# Antibody Fv variants against large ribosomal subunit protein uL18

The binder covers a helical face of large ribosomal subunit protein uL18, together with the neighboring strands and loops. This surface mixes small nonpolar side chains with charged ones.

Target sequence: MSITTPEQRRLKRRRRVRAKVRGTAERPRISVFRSNRGIAAQLVDDDAGRTLAAVQWTEPELRELKKAEQSTKAGELLAQRAKAAGIERAVFDRGGYQYHGRVKAFADGVREGGIAV

Starting Fv: VH: EVQLVQSGAEVKKPGSSVKVSCKASGGSFRDSRISWVRQAPGQGLEWMGAIILYFDRANYAQKFQGRVTITADESTSTAYMELSSLRSEDTAVYYCARGLIFAFYLDYWGQGTLVTVSS VL: NFMLTQPHSVSESPGKTVTISCTRSSGSVTYTGVQWYQQRPGSAPTTVIYENSKRASGVPDRFSGSIDSSSNSASLTISGLKTEDEADYYCQSFDGSTKSFIFGGGTKLTVL

Predicted starting complex, target first:
Amino acid sequence: MSITTPEQRRLKRRRRVRAKVRGTAERPRISVFRSNRGIAAQLVDDDAGRTLAAVQWTEPELRELKKAEQSTKAGELLAQRAKAAGIERAVFDRGGYQYHGRVKAFADGVREGGIAV
Amino acid sequence: EVQLVQSGAEVKKPGSSVKVSCKASGGSFRDSRISWVRQAPGQGLEWMGAIILYFDRANYAQKFQGRVTITADESTSTAYMELSSLRSEDTAVYYCARGLIFAFYLDYWGQGTLVTVSS
Amino acid sequence: NFMLTQPHSVSESPGKTVTISCTRSSGSVTYTGVQWYQQRPGSAPTTVIYENSKRASGVPDRFSGSIDSSSNSASLTISGLKTEDEADYYCQSFDGSTKSFIFGGGTKLTVL
Repeated sequence: MSITTPEQRRLKRRRRVRAKVRGTAERPRISVFRSNRGIAAQLVDDDAGRTLAAVQWTEPELRELKKAEQSTKAGELLAQRAKAAGIERAVFDRGGYQYHGRVKAFADGVREGGIAV
Repeated sequence: EVQLVQSGAEVKKPGSSVKVSCKASGGSFRDSRISWVRQAPGQGLEWMGAIILYFDRANYAQKFQGRVTITADESTSTAYMELSSLRSEDTAVYYCARGLIFAFYLDYWGQGTLVTVSS
Repeated sequence: NFMLTQPHSVSESPGKTVTISCTRSSGSVTYTGVQWYQQRPGSAPTTVIYENSKRASGVPDRFSGSIDSSSNSASLTISGLKTEDEADYYCQSFDGSTKSFIFGGGTKLTVL
């Protein structure tokens, strides 16, 4: 008997979302990963098959923050990096995660940083 | 290590155009923002615009919109800045400077190119 | 675009400490951070501080940078001043609304 784990269910959802969400150079995809230890994200150009920027909770600026504050600041930081590259907008790929809690805080941070999501 | 080498000094007449080159070596040219910054005699630094090679996208300061064109040739790792309709107040040293496309800073600077506009 | 305001000049004696301020006119100084560049007479600028407080390669640890969100400003502090520190210093930040690099007006440091 096989029991689907929460992580296995997330991976199925992620594959479905991926099929519908595609990033370009002008409007790249924000791909989010959340673990018990923290949040990470990538800015992806799917046409080029390339990660353009990333943010990791382990970065010195983020590492010591409480997790909710860390998520918001991580979003702001990724948005700042995107704007330095001339990007104004992105498509948000919540990676099969529910849109609440730390994922929502991250998305709010991206908007606060000035990227239309 | 990244190095930026610019073309030589130029003397131009009012109403003409100038095109300054900036050849990059070392690092990844494709992953660079090449900015152009000018400095009139005795004055401060003034950002004119940049090209982001990965996106083939140029962005210009409003003051120079319509007069400046920034381009790049990835095959030669060379960026160009062309300023048209030159006036005497365009006399300045023109610098190219590099940053990574996600960085908010410039990490390498060219030696500068003096452009003198006089009749 | 926002503006970055620096004092026109500062002076101090060798061995002493000087601080150069950089005040941002709108939007938080913490948003995209502040960089500092040194330009000696007749030379191209060089990067000394990036991302508020990080020293560029080869920059002595007597150079330091900081930000103060309450005054919306950044500071470049140079301790143990040497005559070779005499230069123009520029702060710079990024304006995300125009995707532009904004320089302060520059500060002439004289070491007397």

HC and LC mark residues of the binder's heavy and light chains, numbered sequentially along each chain rather than by an antibody convention. All structures and binding effects described here are computed, and none is measured. Each trial is compared with the working design, the best variant so far, which is initially the starting Fv.

## Trial 1: HC Arg57→Lys

HC Arg57, in CDR-H2, hydrogen-bonds to the backbone of target Gly86. Lysine is strongly disfavored by the calculation and is not kept. No reliable binding geometry emerges. Since the charge is conserved, arginine's reach or hydrogen-bonding geometry may matter in this version of the loop.

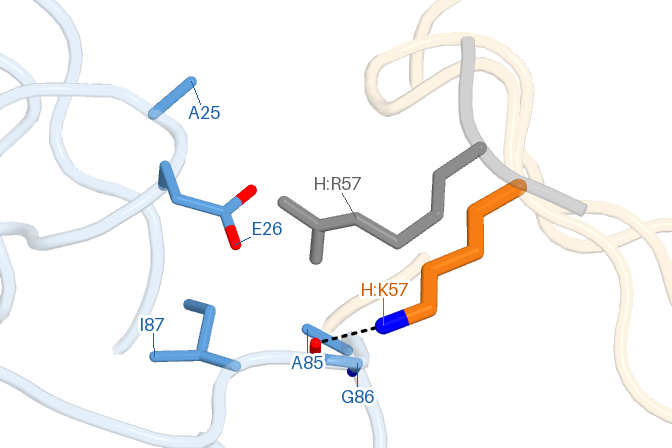
HC Arg57→Lys, with the old side chain gray, the new one orange, and target residues including Glu26 and Gly86 blue. Dashes in these pictures mark polar contacts in a single prediction; the discussion ignores those that don't recur across predictions.

## Trial 2: LC Thr32→Asn

LC Thr32, in CDR-L1, rests against Gln80 on the target helix. With asparagine, predicted affinity falls sharply, so threonine stays. The variant cannot be placed with confidence. A more polar side chain without threonine's β-branch may fit this spot poorly.

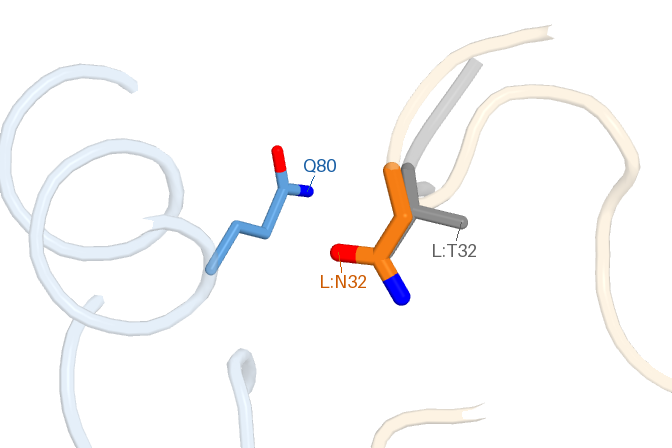
LC Thr32→Asn, overlaid on the earlier pose beside target Gln80.

## Trial 3: HC Ile101→Met

HC Ile101, in CDR-H3, shares a backbone-to-backbone hydrogen bond with target Ala85. The methionine variant outperforms in silico and becomes the working design. HC Met101 lies against target Ala85, while LC Lys99 loses its packing with target Glu88 but keeps their salt bridge. The flexible, unbranched side chain probably follows this nonpolar surface more easily.

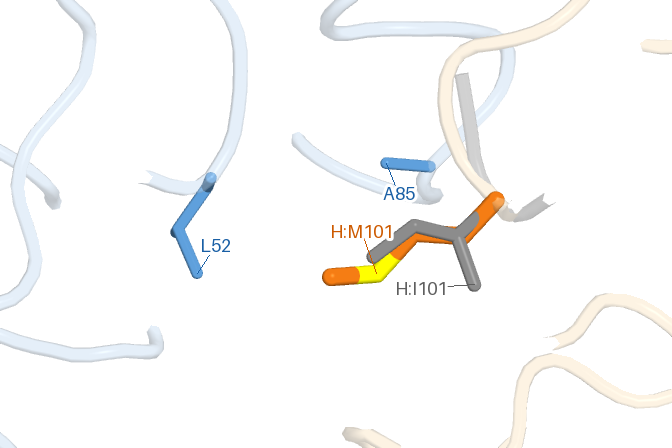
HC Ile101→Met with target Leu52 and Ala85.

## Trial 4: HC Arg57→Thr

In the working design, HC Arg57 only grazes target Gly86. Threonine is far inferior by the score, and arginine remains. The modelled complex is uncertain. So light a contact does not explain so large a loss.

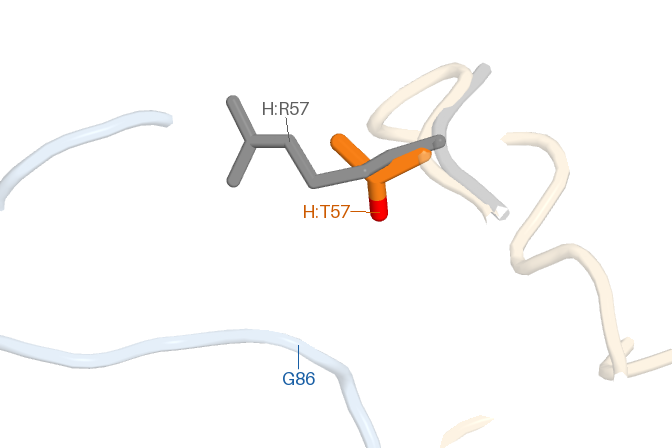
HC Arg57→Thr, superimposed on the earlier pose near target Gly86.

## Trial 5: HC Ile52→Leu

HC Ile52, in CDR-H2, sits against target Ala85. Leucine underperforms by a wide margin in silico and is set aside. There is no dependable model of its contacts. The two residues share size and hydrophobicity, which suggests that the position of the branch matters.

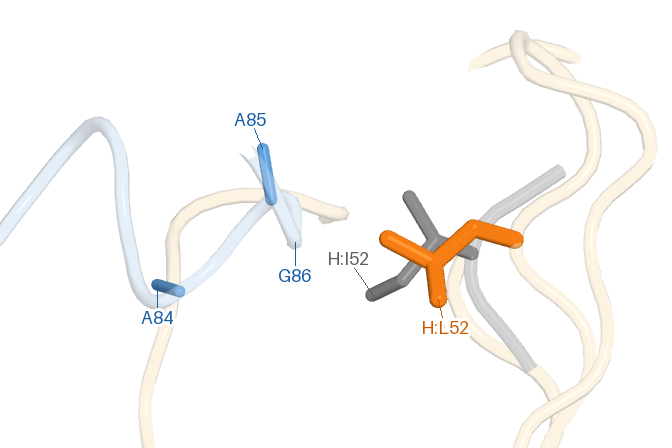
HC Ile52→Leu with target Ala84, Ala85 and Gly86.

## Trial 6: HC Leu100→Arg, LC Thr32→Trp and LC Phe94→Leu

HC Leu100, in CDR-H3, has no lasting target contact. LC Thr32 touches target Gln80, and LC Phe94, in CDR-L3, touches target Ala84. The calculation heavily disfavors the combination, leaving the working design unchanged. No convincing binding mode is found. Added charge, added bulk or the lost phenyl ring could each be responsible.

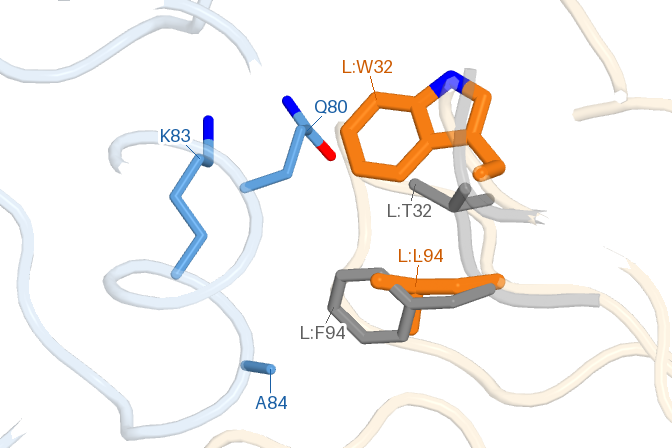
LC Phe94→Leu and LC Thr32→Trp, overlaid on the earlier pose with target Gln80, Lys83 and Ala84.

## Trial 7: HC Tyr54→His

HC Tyr54, in CDR-H2, hydrogen-bonds to Asp45 and leans on Arg50 and Leu52, all in the target's strands. Predicted affinity falls steeply with histidine, and tyrosine is retained. Histidine keeps both packing partners but hydrogen-bonds to target Arg50 instead. The shorter side chain probably cannot reach the target Asp45 carboxylate, a good acceptor for tyrosine's hydroxyl.

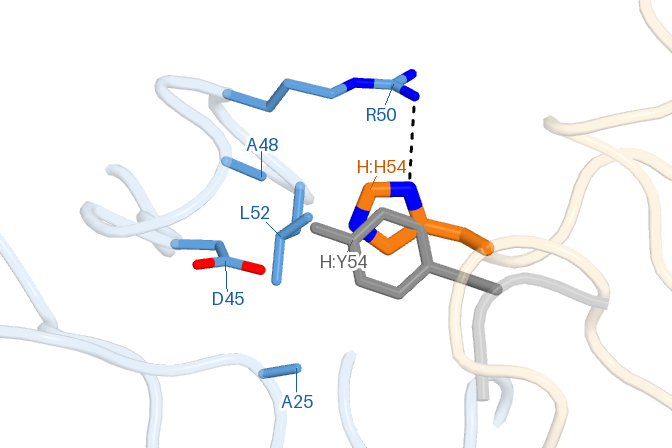
HC Tyr54→His with target Asp45, Arg50 and Leu52.

## Trial 8: HC Met101→Tyr, LC Tyr31→Gln and LC Lys99→His

HC Met101 contacts target Ala85, and LC Tyr31, in CDR-L1, lies along target Glu76 and Gln80. LC Lys99, in CDR-L3, forms a salt bridge with target Glu88. By the score this variant is greatly inferior, and none of its substitutions is kept. Its placement is unresolved. Mostly neutral histidine would be expected to weaken the salt bridge, but the three effects cannot be separated.

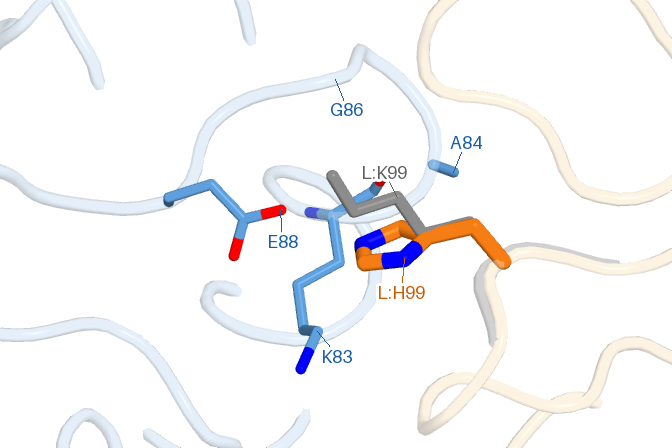
LC Lys99→His, superimposed on the earlier pose near target Lys83, Gly86 and Glu88.

## Trial 9: LC Thr32→Val

LC Thr32 still meets target Gln80. Valine is favored by the calculation and enters the working design. It preserves that contact, while LC Thr30 gains contact with target Glu61, and LC Tyr31 with target Glu61 and Leu62. Exchanging a hydroxyl for a methyl keeps the branched shape and may let the loop settle differently. Together with the asparagine result, this suggests a preference for a compact nonpolar residue.

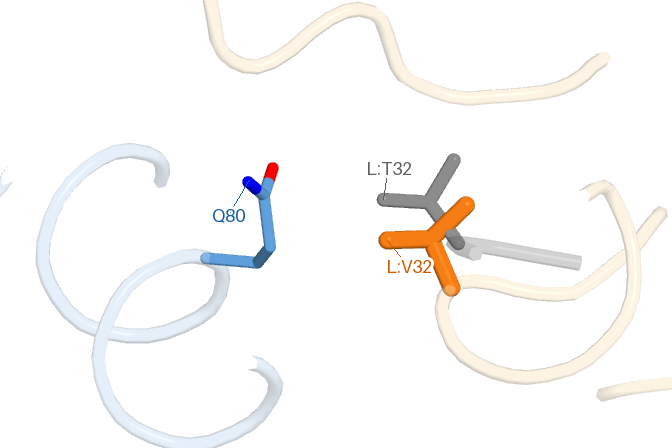
LC Thr32→Val beside target Gln80.

## Trial 10: LC Tyr31→Trp

LC Tyr31 now touches target Glu61, Leu62, Leu65 and Lys73. Tryptophan underperforms in silico, so the working design stands. The new ring keeps these partners except target Leu62, and LC Thr30 parts from target Glu61. The larger indole may hold the loop in a less snug position.

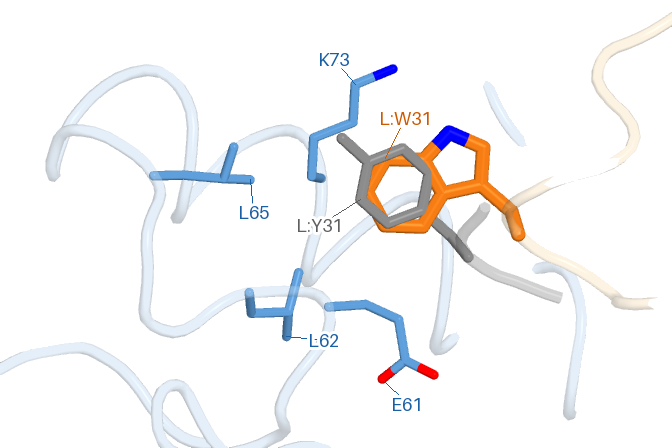
LC Tyr31→Trp with target Glu61, Leu62, Leu65 and Lys73.

## Trial 11: LC Tyr31→Leu

LC Tyr31 starts from the same patch of target Glu61, Leu62, Leu65 and Lys73. Predicted affinity rises with leucine, which is carried forward. It settles against Glu76 and Leu77 on the target helix, while target Glu61 loses its contact with LC Thr30 and a hydrogen bond from LC Asn52. A close aliphatic fit against the helix plausibly outweighs those losses.

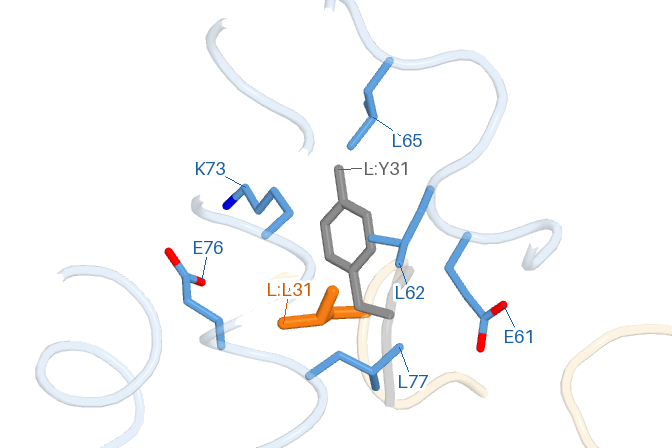
LC Tyr31→Leu with target residues including Glu61, Lys73, Glu76 and Leu77.

## Trial 12: HC Phe102→Glu

HC Phe102, in CDR-H3, nestles among target Leu43, Leu52, Ala53, Arg81, Ala82, Ala85 and Ile87. Glutamate is about level by the score, so the working design keeps phenylalanine. The glutamate contacts only target Ala53 and Arg81. Elsewhere, HC Met101 reaches target Leu52 and HC Arg57 loses its packing with target Gly86. The added methionine contact and a negative charge near target Arg81 may offset the lost hydrophobic burial, though no salt bridge is seen.

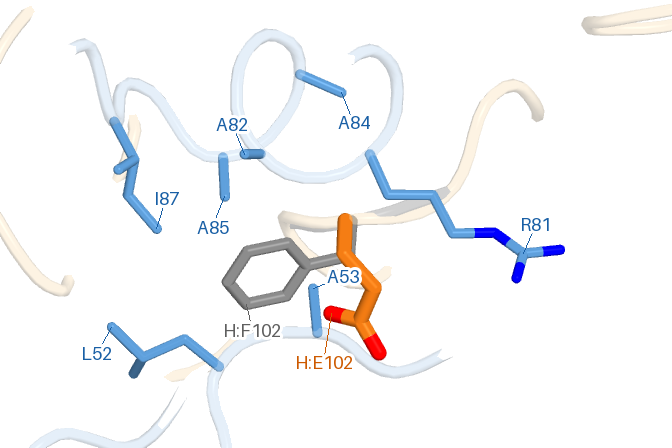
HC Phe102→Glu with target residues including Leu52, Ala53, Arg81 and Ala85.

## Trial 13: HC Phe104→Lys

HC Phe104, in CDR-H3, covers Leu77, Gln80, Arg81 and Ala84 along the target helix. The calculation strongly disfavors lysine, and it is dropped. No trustworthy arrangement of the complex results. Lysine lacks the ring's broad surface and may be repelled by target Arg81.

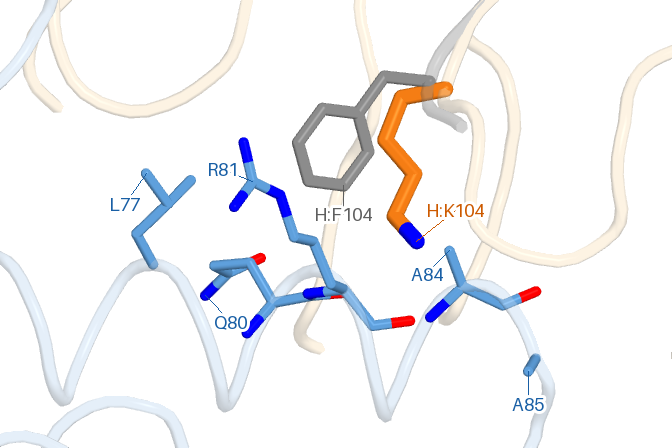
HC Phe104→Lys, overlaid on the earlier pose with target Leu77, Gln80, Arg81 and Ala84.

## Trial 14: HC Arg33→Thr, LC Val32→Phe and LC Lys99→Ser

HC Arg33, in CDR-H1, touches target Ala84 and hydrogen-bonds to its backbone. LC Val32 meets target Gln80, while LC Lys99 lies against target Lys83, Gly86 and Glu88, forming a salt bridge with the last. Predicted affinity falls far below that of the working design, which stays as it is. The binding geometry is in doubt. Shortening two polar side chains and crowding target Gln80 are possible causes, but none is tested alone.

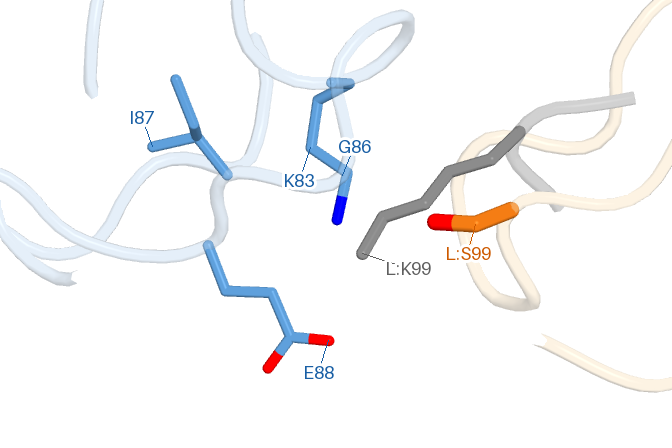
LC Lys99→Ser with target Lys83, Gly86, Ile87 and Glu88.

## Trial 15: HC Phe55→Val, HC Arg57→Lys and HC Phe102→Glu

HC Phe55, in CDR-H2, contacts target Ala25, Ala85 and Ile87. HC Arg57 now forms a salt bridge with target Glu26, besides touching target Gly86 and bonding to its backbone. HC Phe102 occupies the largely nonpolar patch around target Leu52 and Ala85. The combination is superior by the score and becomes the working design.

HC Val55 rests on target Gly86, and HC Lys57 keeps the backbone hydrogen bond without the salt bridge. HC Glu102 only brushes the target. HC Met101 gains contact with target Leu52, and HC Arg30 no longer sits near the like charge of target Arg50.

Alone, the lysine is strongly disfavored in the starting Fv and the glutamate makes little difference in trial 12. The smaller valine may allow the loops to reseat, but no single substitution can take the credit.

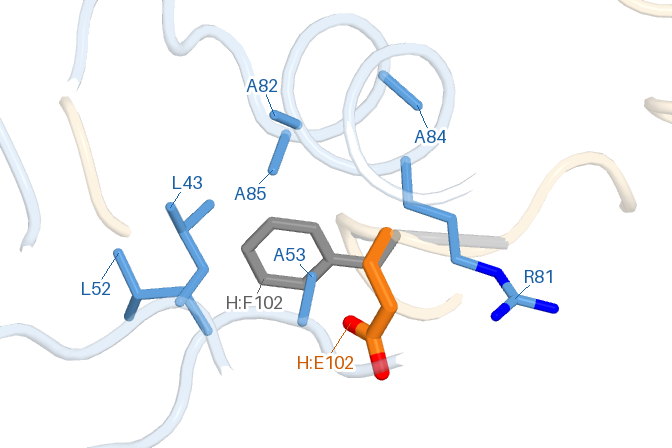
HC Phe102→Glu with target residues including Leu43, Leu52, Arg81 and Ala85.

## The resulting design

The trial 15 variant is the best overall. It carries HC Phe55→Val, HC Arg57→Lys, HC Ile101→Met, HC Phe102→Glu, LC Tyr31→Leu and LC Thr32→Val. It is far superior to the starting Fv by the score, and its interface is predicted with confidence.

Final Fv: VH: EVQLVQSGAEVKKPGSSVKVSCKASGGSFRDSRISWVRQAPGQGLEWMGAIILYVDKANYAQKFQGRVTITADESTSTAYMELSSLRSEDTAVYYCARGLMEAFYLDYWGQGTLVTVSS VL: NFMLTQPHSVSESPGKTVTISCTRSSGSVTLVGVQWYQQRPGSAPTTVIYENSKRASGVPDRFSGSIDSSSNSASLTISGLKTEDEADYYCQSFDGSTKSFIFGGGTKLTVL

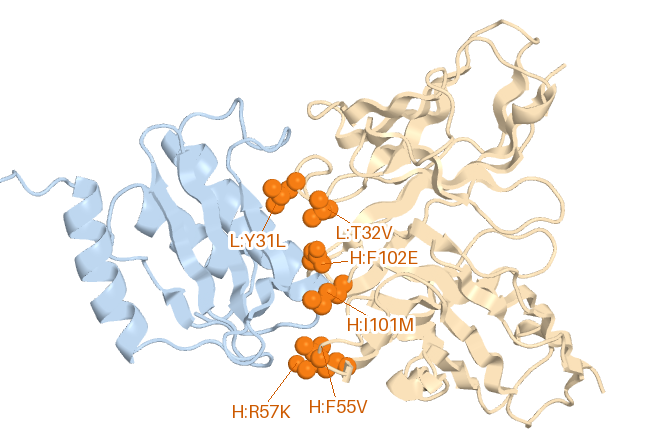
The whole final complex, with the target pale blue, the binder pale orange, and side chains that differ from the start as orange spheres.

## What the predictions favor against uL18

Along the target helix, the predictions favor nonpolar side chains of suitable shape: aromatic HC Phe104, aliphatic LC Leu31 and compact LC Val32. Around target Ala85 they favor β-branched HC Ile52 and flexible HC Met101. On the strands they favor HC Tyr54, which is long enough to hydrogen-bond to target Asp45.

Polar contacts surround this core. HC Arg33, HC Lys57 and LC Gly96 hydrogen-bond to target Ala84, Gly86 and Lys83, respectively, while HC Asp31 and LC Lys99 pair with target Arg50 and Glu88. Most of these, like the aromatic contact from LC Phe94, are not tested singly. Aromatic rings at HC positions 55 and 102 appear dispensable in the final combination, and tolerance of lysine at HC position 57 seems to depend on its surroundings.

The calculations argue against lysine at HC position 104, leucine at HC position 52, histidine at HC position 54, threonine at HC position 57, asparagine at LC position 32 and tryptophan at LC position 31. Several of these look conservative, yet on this surface a small change in branching or reach can carry a large predicted cost.